# Side-chain swaps in a minibinder against IsdI

The target is the heme-degrading monooxygenase IsdI from Exiguobacterium.

Target sequence: MWIVMNKLDVEKGKVEAVKSRFETTKGIESMDGFIRMQVLTDTSDETKDQVVIMTTWRDAASFENWRDSGAYKHAHKKRDDGTSDVKPIVLGNTVSQYEVAIEHGASTNHV

Starting binder: GEEEKQRLEFMLVNAIMALQDDIKDKDPEGYMKLEGIYQFFMIAGSFGDKKLYELMSILDNIKVESKYVEKAYRLAEKVLAV

In silico complex, binder last:
Amino acid sequence: MWIVMNKLDVEKGKVEAVKSRFETTKGIESMDGFIRMQVLTDTSDETKDQVVIMTTWRDAASFENWRDSGAYKHAHKKRDDGTSDVKPIVLGNTVSQYEVAIEHGASTNHV
Amino acid sequence: GEEEKQRLEFMLVNAIMALQDDIKDKDPEGYMKLEGIYQFFMIAGSFGDKKLYELMSILDNIKVESKYVEKAYRLAEKVLAV
């Protein structure tokens, strides 16, 4: 079992702006080997909020197949250069991946 | 390097989110396609070349005028160049 965590540093007070953008999913739930997605929030730090997008997969290859999936198509188009800065909500991210080495389920003790 | 690419990528995801806000209710197809792009980044932690080319194709078809269309396009090109 393989876990991918993308930890997003978010501007203090902006958790909802990121969290709400995952109220619906766009097909990942149908990918072979996808198990679940959990959107985690942490507002405990005084200077930044955090949102973690955690996905659980059967194995690393299943995640890599999803990540590398999709049509490759290059279209060249000239555009004028934009000069405006975007007000940042996402301030940074860190990706971590883990093999689940040991798992304990909740006990339904009937004795 | 990788630090420059990562900085450009989160600047790009912010531009995509701002663009999505500008086109809300005005271009439902564009809104939904942009959602797929930033969700991919927020799950995977990077765009990758395929998603960047997909984004650029989406941007070419955005029907609503927004300053963030060109910004996102230029950022996508910069990420591809790293």
């Amino acid at each position: 079992m393989w876990i991918v965590m993308n930890k997003l540093d978010v501007e203090k007070g902006k958790v909802e702006a990121v969290k709400s953008r995952f109220e619906t999913t766009k097909g990942i739930e149908s990918m072979d080997g996808f198990i679940r997605m959990q959107v985690l929030t942490d507002t405990s730090d005084e200077t930044k909020d955090q949102v973690v997008i955690m996905t659980t997969w059967r194995d690393a290859a299943s995640f890599e197949n999803w990540r590398d999936s999709g049509a490759y198509k290059h279209a060249h188009k000239k555009r004028d250069d934009g000069t405006s800065d975007v007000k940042p909500i996402v301030l940074g991210n860190t990706v971590s991946q883990y093999e689940v080495a040991i798992e304990h389920g909740a006990s339904t003790n009937h004795v | 390097g990788e630090e420059e690419k990562q900085r450009l990528e989160f600047m790009l995801v912010n531009a995509i989110m701002a663009l999505q806000d500008d086109i809300k209710d005005k271009d439902p197809e564009g809104y939904m396609k942009l959602e797929g792009i930033y969700q991919f980044f927020m799950i995977a932690g990077s765009f990758g070349d395929k998603k960047l080319y997909e984004l650029m194709s989406i941007l070419d078809n955005i029907k609503v005028e927004s300053k963030y269309v060109e910004k996102a396009y230029r950022l996508a090109e910069k990420v591809l160049a790293v």

Every structure and binding effect here is computed rather than measured.

## 1. F10I

Binder Phe10, in helix 1, rests against target Leu91 and Gly92. Which way does F10I shift affinity?

Sharply upward, by prediction, and this variant becomes the baseline. Ile10 keeps both contacts and adds target Val90 and Asn93, suggesting that a compact, branched side chain fits this strand better than a flat ring.

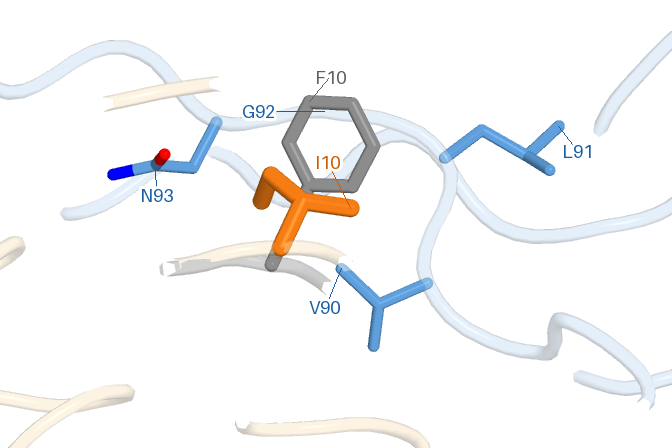
F10I beside target Val90 through Asn93, with the old side chain gray, the new one orange and target residues blue. The close-ups each come from a single predicted structure, whose polar contacts are dashed; the text goes by what most predictions agree on, which may be fewer bonds.

## 2. Q39R

Binder Gln39, in helix 2, touches target Phe22 and hydrogen-bonds to the backbone of Arg21 and Thr24. Does the Q39R variant hold on more tightly?

Seemingly not; its predicted grip loosens, so the baseline stands. Arg39 keeps those contacts and adds target Thr25 and Lys26. The contacts do not explain the drop, though positive charge near target Arg21 and Lys26 may be unfavorable.

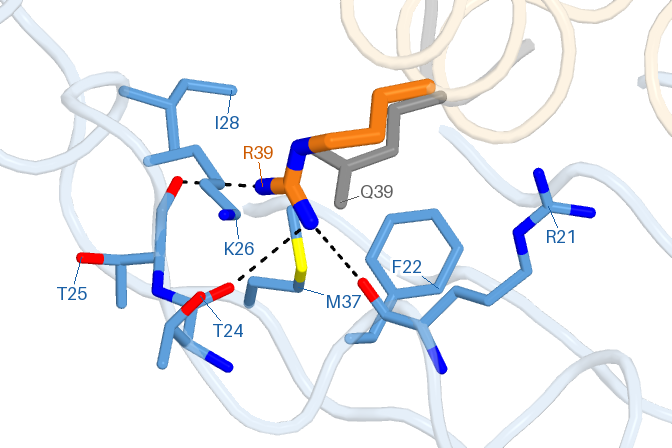
Q39R with target Arg21, Phe22 and Thr24 through Lys26.

## 3. I10K

Binder Ile10 lies along target Val90 through Asn93. Should I10K go into affinity maturation?

No; it is predicted to undermine binding. Lys10 hydrogen-bonds to the backbone of target Leu91 but leaves Gly92 and Asn93, and binder Gln6 loses its bonds to target Asn93. A flexible, charged chain probably covers this patch poorly.

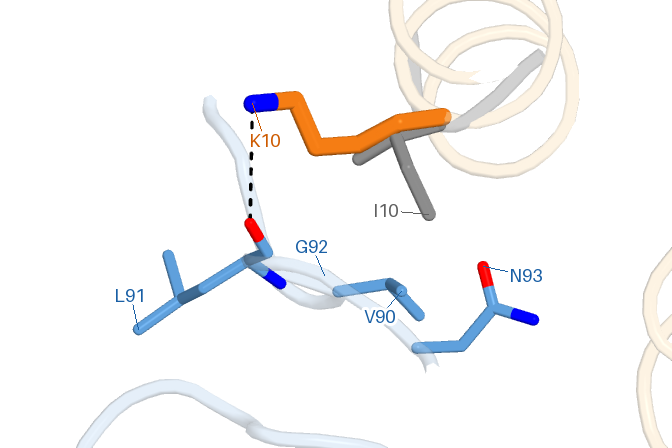
I10K with target Val90 through Asn93.

## 4. Q6F

Binder Gln6, in helix 1, hydrogen-bonds to both the backbone and side chain of target Asn93. Where does Q6F send affinity?

Downward, in the model, so Gln6 stays. Phe6 finds no lasting contact with the target, probably because its ring cannot replace the amide's hydrogen bonds.

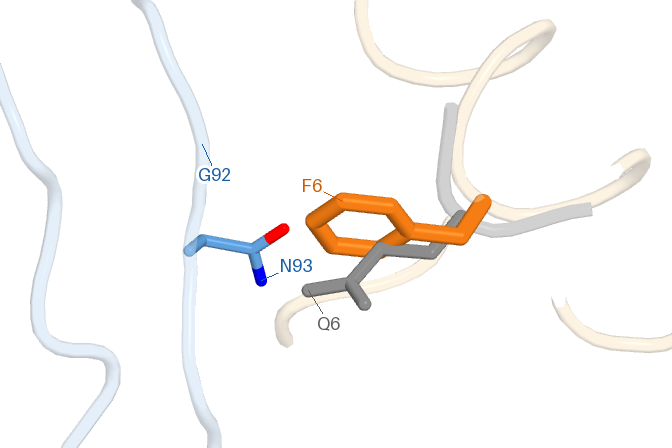
Q6F with target Gly92 and Asn93.

## 5. E70N

Binder Glu70, in helix 4, sits against target Asp80. Does E70N tighten the hold?

Seemingly yes; predicted binding improves, and the swap joins the baseline. Asn70 hydrogen-bonds to target Arg79. The neutral amide plausibly relieves repulsion between two acids while still suiting a polar loop.

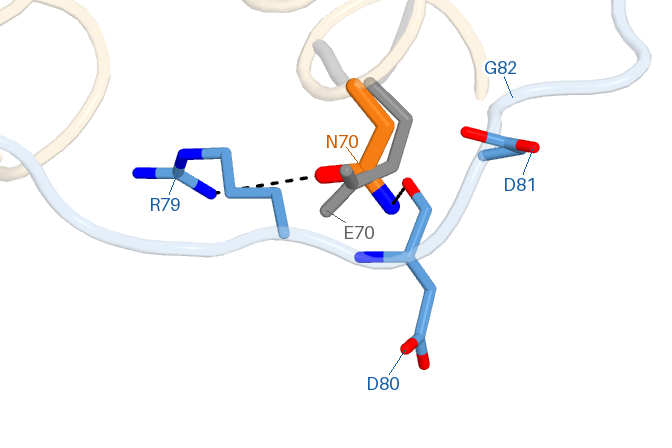
E70N with target Arg79 through Gly82.

## 6. K71T

Binder Lys71, also in helix 4, only grazes target Gly82, Ser84 and Val86. Is K71T worth carrying forward?

Yes; it is expected to boost binding and enters the baseline. Thr71 nestles against target Thr83 and hydrogen-bonds to the backbone of Ser84. A shorter side chain may let this loop settle closer.

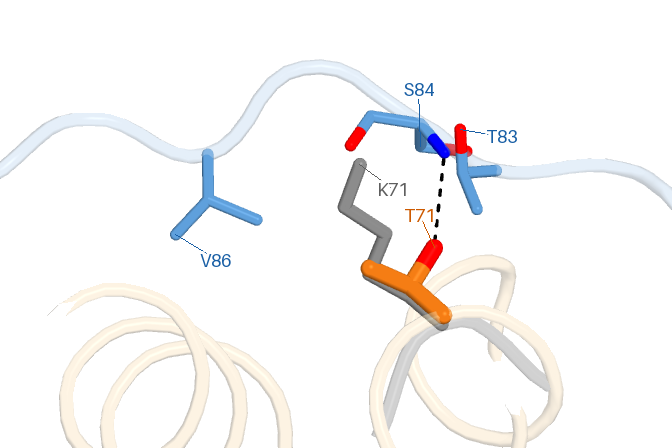
K71T with target Thr83, Ser84 and Val86.

## 7. Y73D

Binder Tyr73, in helix 4, leans on target Arg79. In which direction does Y73D move affinity?

Neither; computed affinity is about the same, and Tyr73 stays. Asp73 forms a salt bridge with target Arg79 and a hydrogen bond with His76. The cost of stripping water from these groups may cancel the gain.

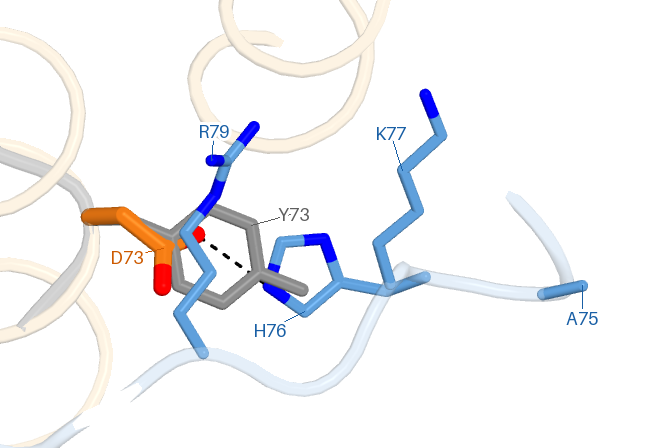
Y73D with target His76 and Arg79.

## 8. N14W

Binder Asn14, in helix 1, touches target Pro88 and Val90 and hydrogen-bonds to the backbone of Ile89 and Val90. Does the N14W variant grip more firmly?

Seemingly not; its modelled grip is far weaker, and the swap is dropped. Trp14 touches target Pro88 and Ile89 but makes neither hydrogen bond. Binder Ile10 and Val13 also lose contacts, as though the large ring pushes the helix away.

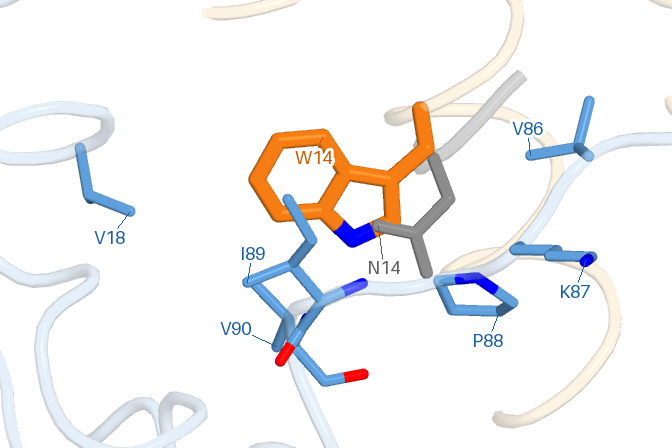
N14W with target Pro88, Ile89 and Val90.

## 9. N14S

Binder Asn14 still bonds to the target backbone at Ile89 and Val90. Should N14S go into affinity maturation?

No; it lowers predicted binding. Ser14 touches only target Pro88. Although polar, serine is probably too short to reach the backbone groups that asparagine engages.

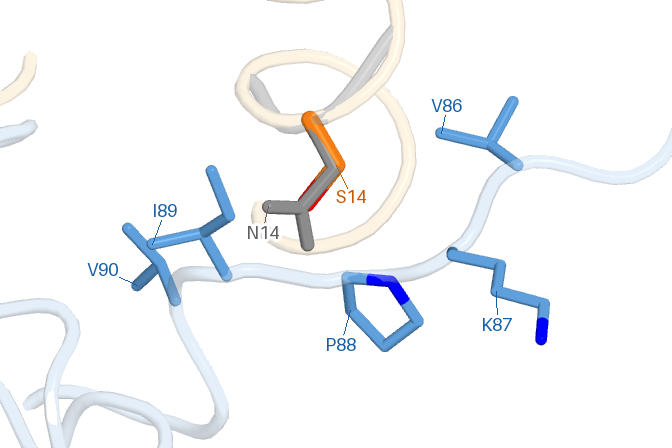
N14S with target Val86 through Val90.

## 10. F40N

Binder Phe40, in helix 2, lies against target Trp66 and Arg67. How does F40N shift affinity?

Hardly at all, by prediction, so the baseline keeps Phe40. Asn40 retains target Trp66, while binder Ala44 picks up target Arg67. The aromatic ring appears dispensable, perhaps because a neighbor compensates.

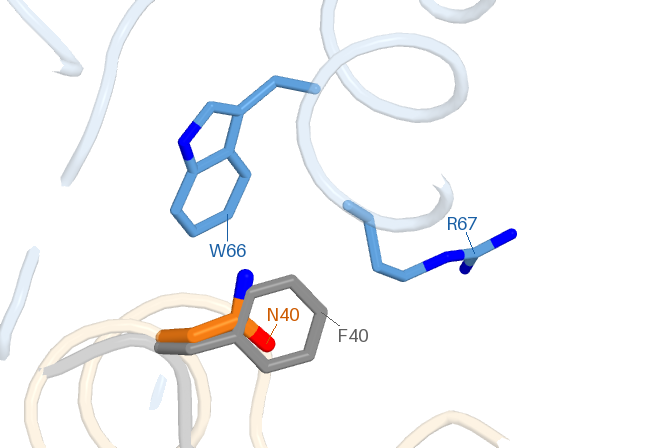
F40N with target Trp66 and Arg67.

## 11. Q6K

Binder Gln6 pairs with the backbone and side chain of target Asn93. Does the Q6K variant hold on more tightly?

Seemingly not; its computed grip stays similar, and Gln6 remains. Lys6 touches target Asn93 and hydrogen-bonds to its side chain. Keeping a polar link may be why lysine is tolerated where phenylalanine is not.

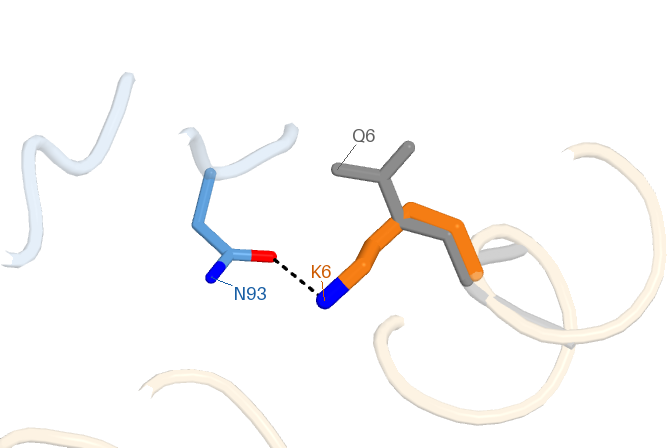
Q6K with target Asn93.

## 12. N14L

Binder Asn14, bonded to the backbone of target Ile89 and Val90, resembles leucine in shape. Does N14L belong in the baseline?

No; it is predicted to undermine binding severely. Leu14 touches target Val86, Pro88, Ile89 and Val90 but forms no hydrogen bonds. Serine, tryptophan and leucine all lose these bonds, which suggests they matter. The two nonpolar residues also disturb neighboring contacts, perhaps explaining their larger penalty.

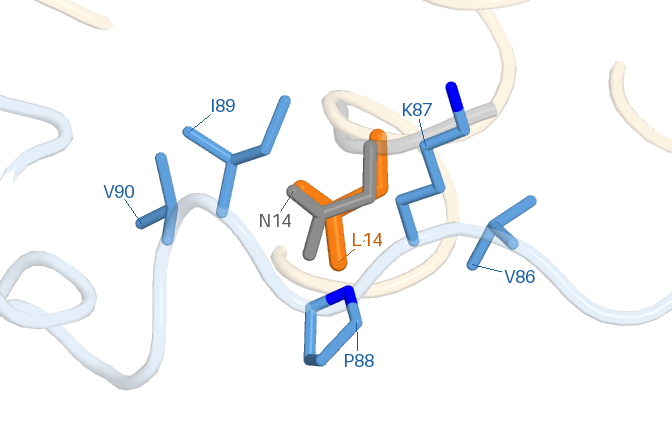
N14L with target Val86 through Val90.

## 13. Q39S

Binder Gln39 reaches the backbone of target Arg21 and Thr24 and touches Phe22. Which way does Q39S move affinity?

Neither way; expected affinity is about unchanged, and Gln39 stays. Ser39 keeps only target Phe22. The lost hydrogen bonds may be worth little, or be offset by new contacts from binder Met17 to target Val18 and Arg21.

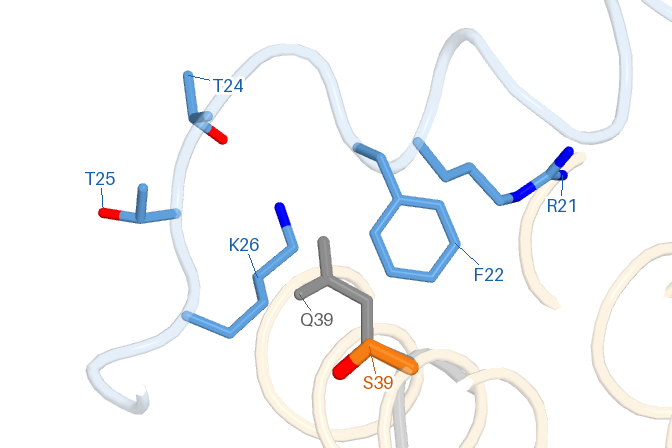
Q39S with target Arg21, Phe22 and Thr24.

## 14. K50M

Binder Lys50, in helix 3, hydrogen-bonds to the backbone of target Asp68 and Gly70 and rests on Gly70 and Tyr72. Does K50M strengthen the grip?

Seemingly not; the modelled grip loosens, so Lys50 is kept. Met50 touches target Gly70, Ala71 and Tyr72 without hydrogen bonding. Nonpolar contact apparently cannot replace an amine that donates to backbone carbonyls.

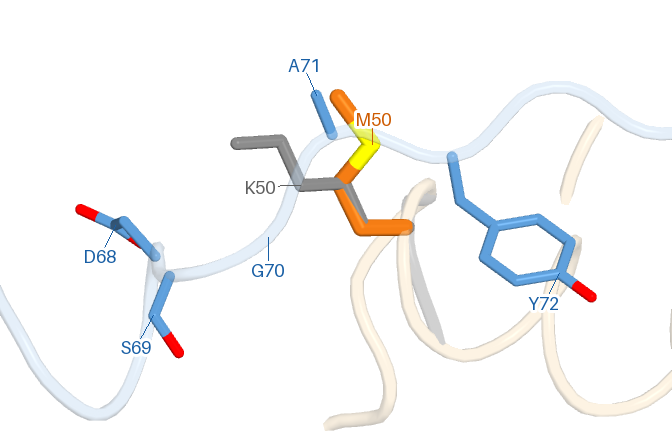
K50M with target Asp68 through Tyr72.

## 15. E35L

Binder Glu35, in helix 2, forms a salt bridge with target Arg21. Should E35L go into affinity maturation?

Yes; it boosts predicted binding and joins the baseline. Leu35 lies against target Arg21, and binder Met17 gains contacts with target Ala17, Val18 and Arg21. Arginine has a nonpolar stem, and covering it may be worth more than pairing with its charge.

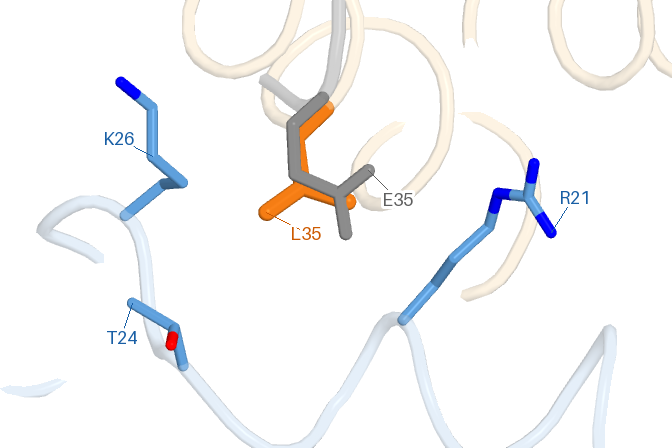
E35L with target Arg21, Thr24 and Lys26.

## 16. A44V

Binder Ala44, in helix 2, touches target Trp66. In which direction does A44V shift affinity?

Neither; predicted affinity is much the same, and Ala44 stays. Val44 adds target Phe63 and Arg67, but binder Ile43 loses target Ile28 and binder Ile10 loses target Asn93. The gains and losses may balance.

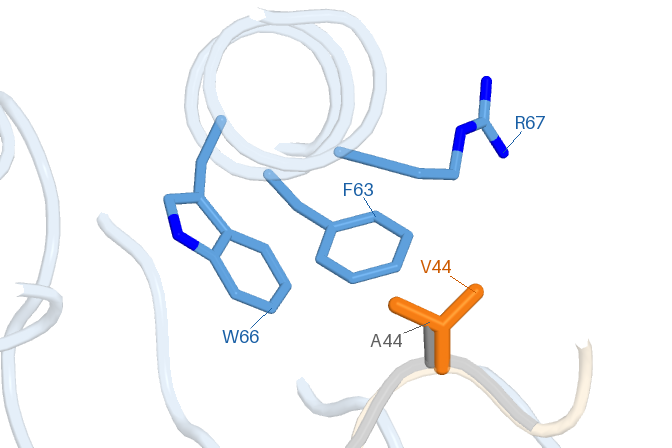
A44V with target Phe63, Trp66 and Arg67.

## What IsdI wants from a binder

The best variant is F10I/E35L/E70N/K71T, with a confidently modelled interface and far better predicted binding than the start.

Its sequence: GEEEKQRLEIMLVNAIMALQDDIKDKDPEGYMKLLGIYQFFMIAGSFGDKKLYELMSILDNIKVESKYVNTAYRLAEKVLAV

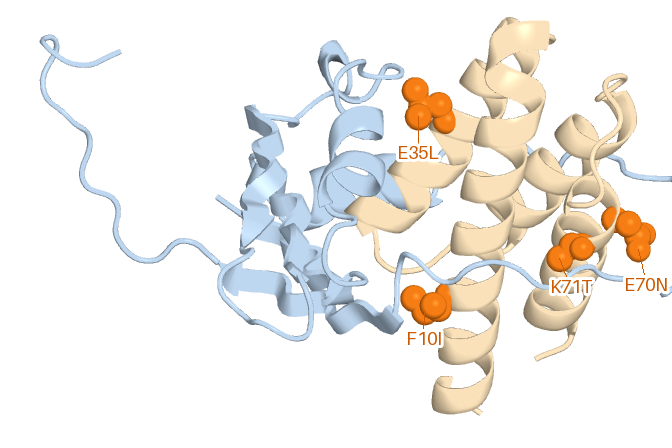
The final complex, with the target pale blue, the binder pale orange and the side chains of F10I/E35L/E70N/K71T as orange spheres.

In binder helix 1, the predictions favor a branched nonpolar residue at 10, asparagine at 14 to bond with the target backbone, and a hydrogen-bond donor at 6. Elsewhere they favor leucine at 35 against target Arg21, lysine at 50, and short, neutral polar residues at 70 and 71 along the target's Arg79 to Ser84 stretch. Binder Met42 and Ile43 sit among nonpolar target residues around Phe22, though no swap tests them.

Binder positions 39, 40, 44 and 73 each tolerate a swap without predicted gain, so extra contacts alone are a poor guide. The predictions disfavor phenylalanine at 6, lysine at 10, arginine at 39, methionine at 50, serine at 14 and, above all, bulky nonpolar residues at 14.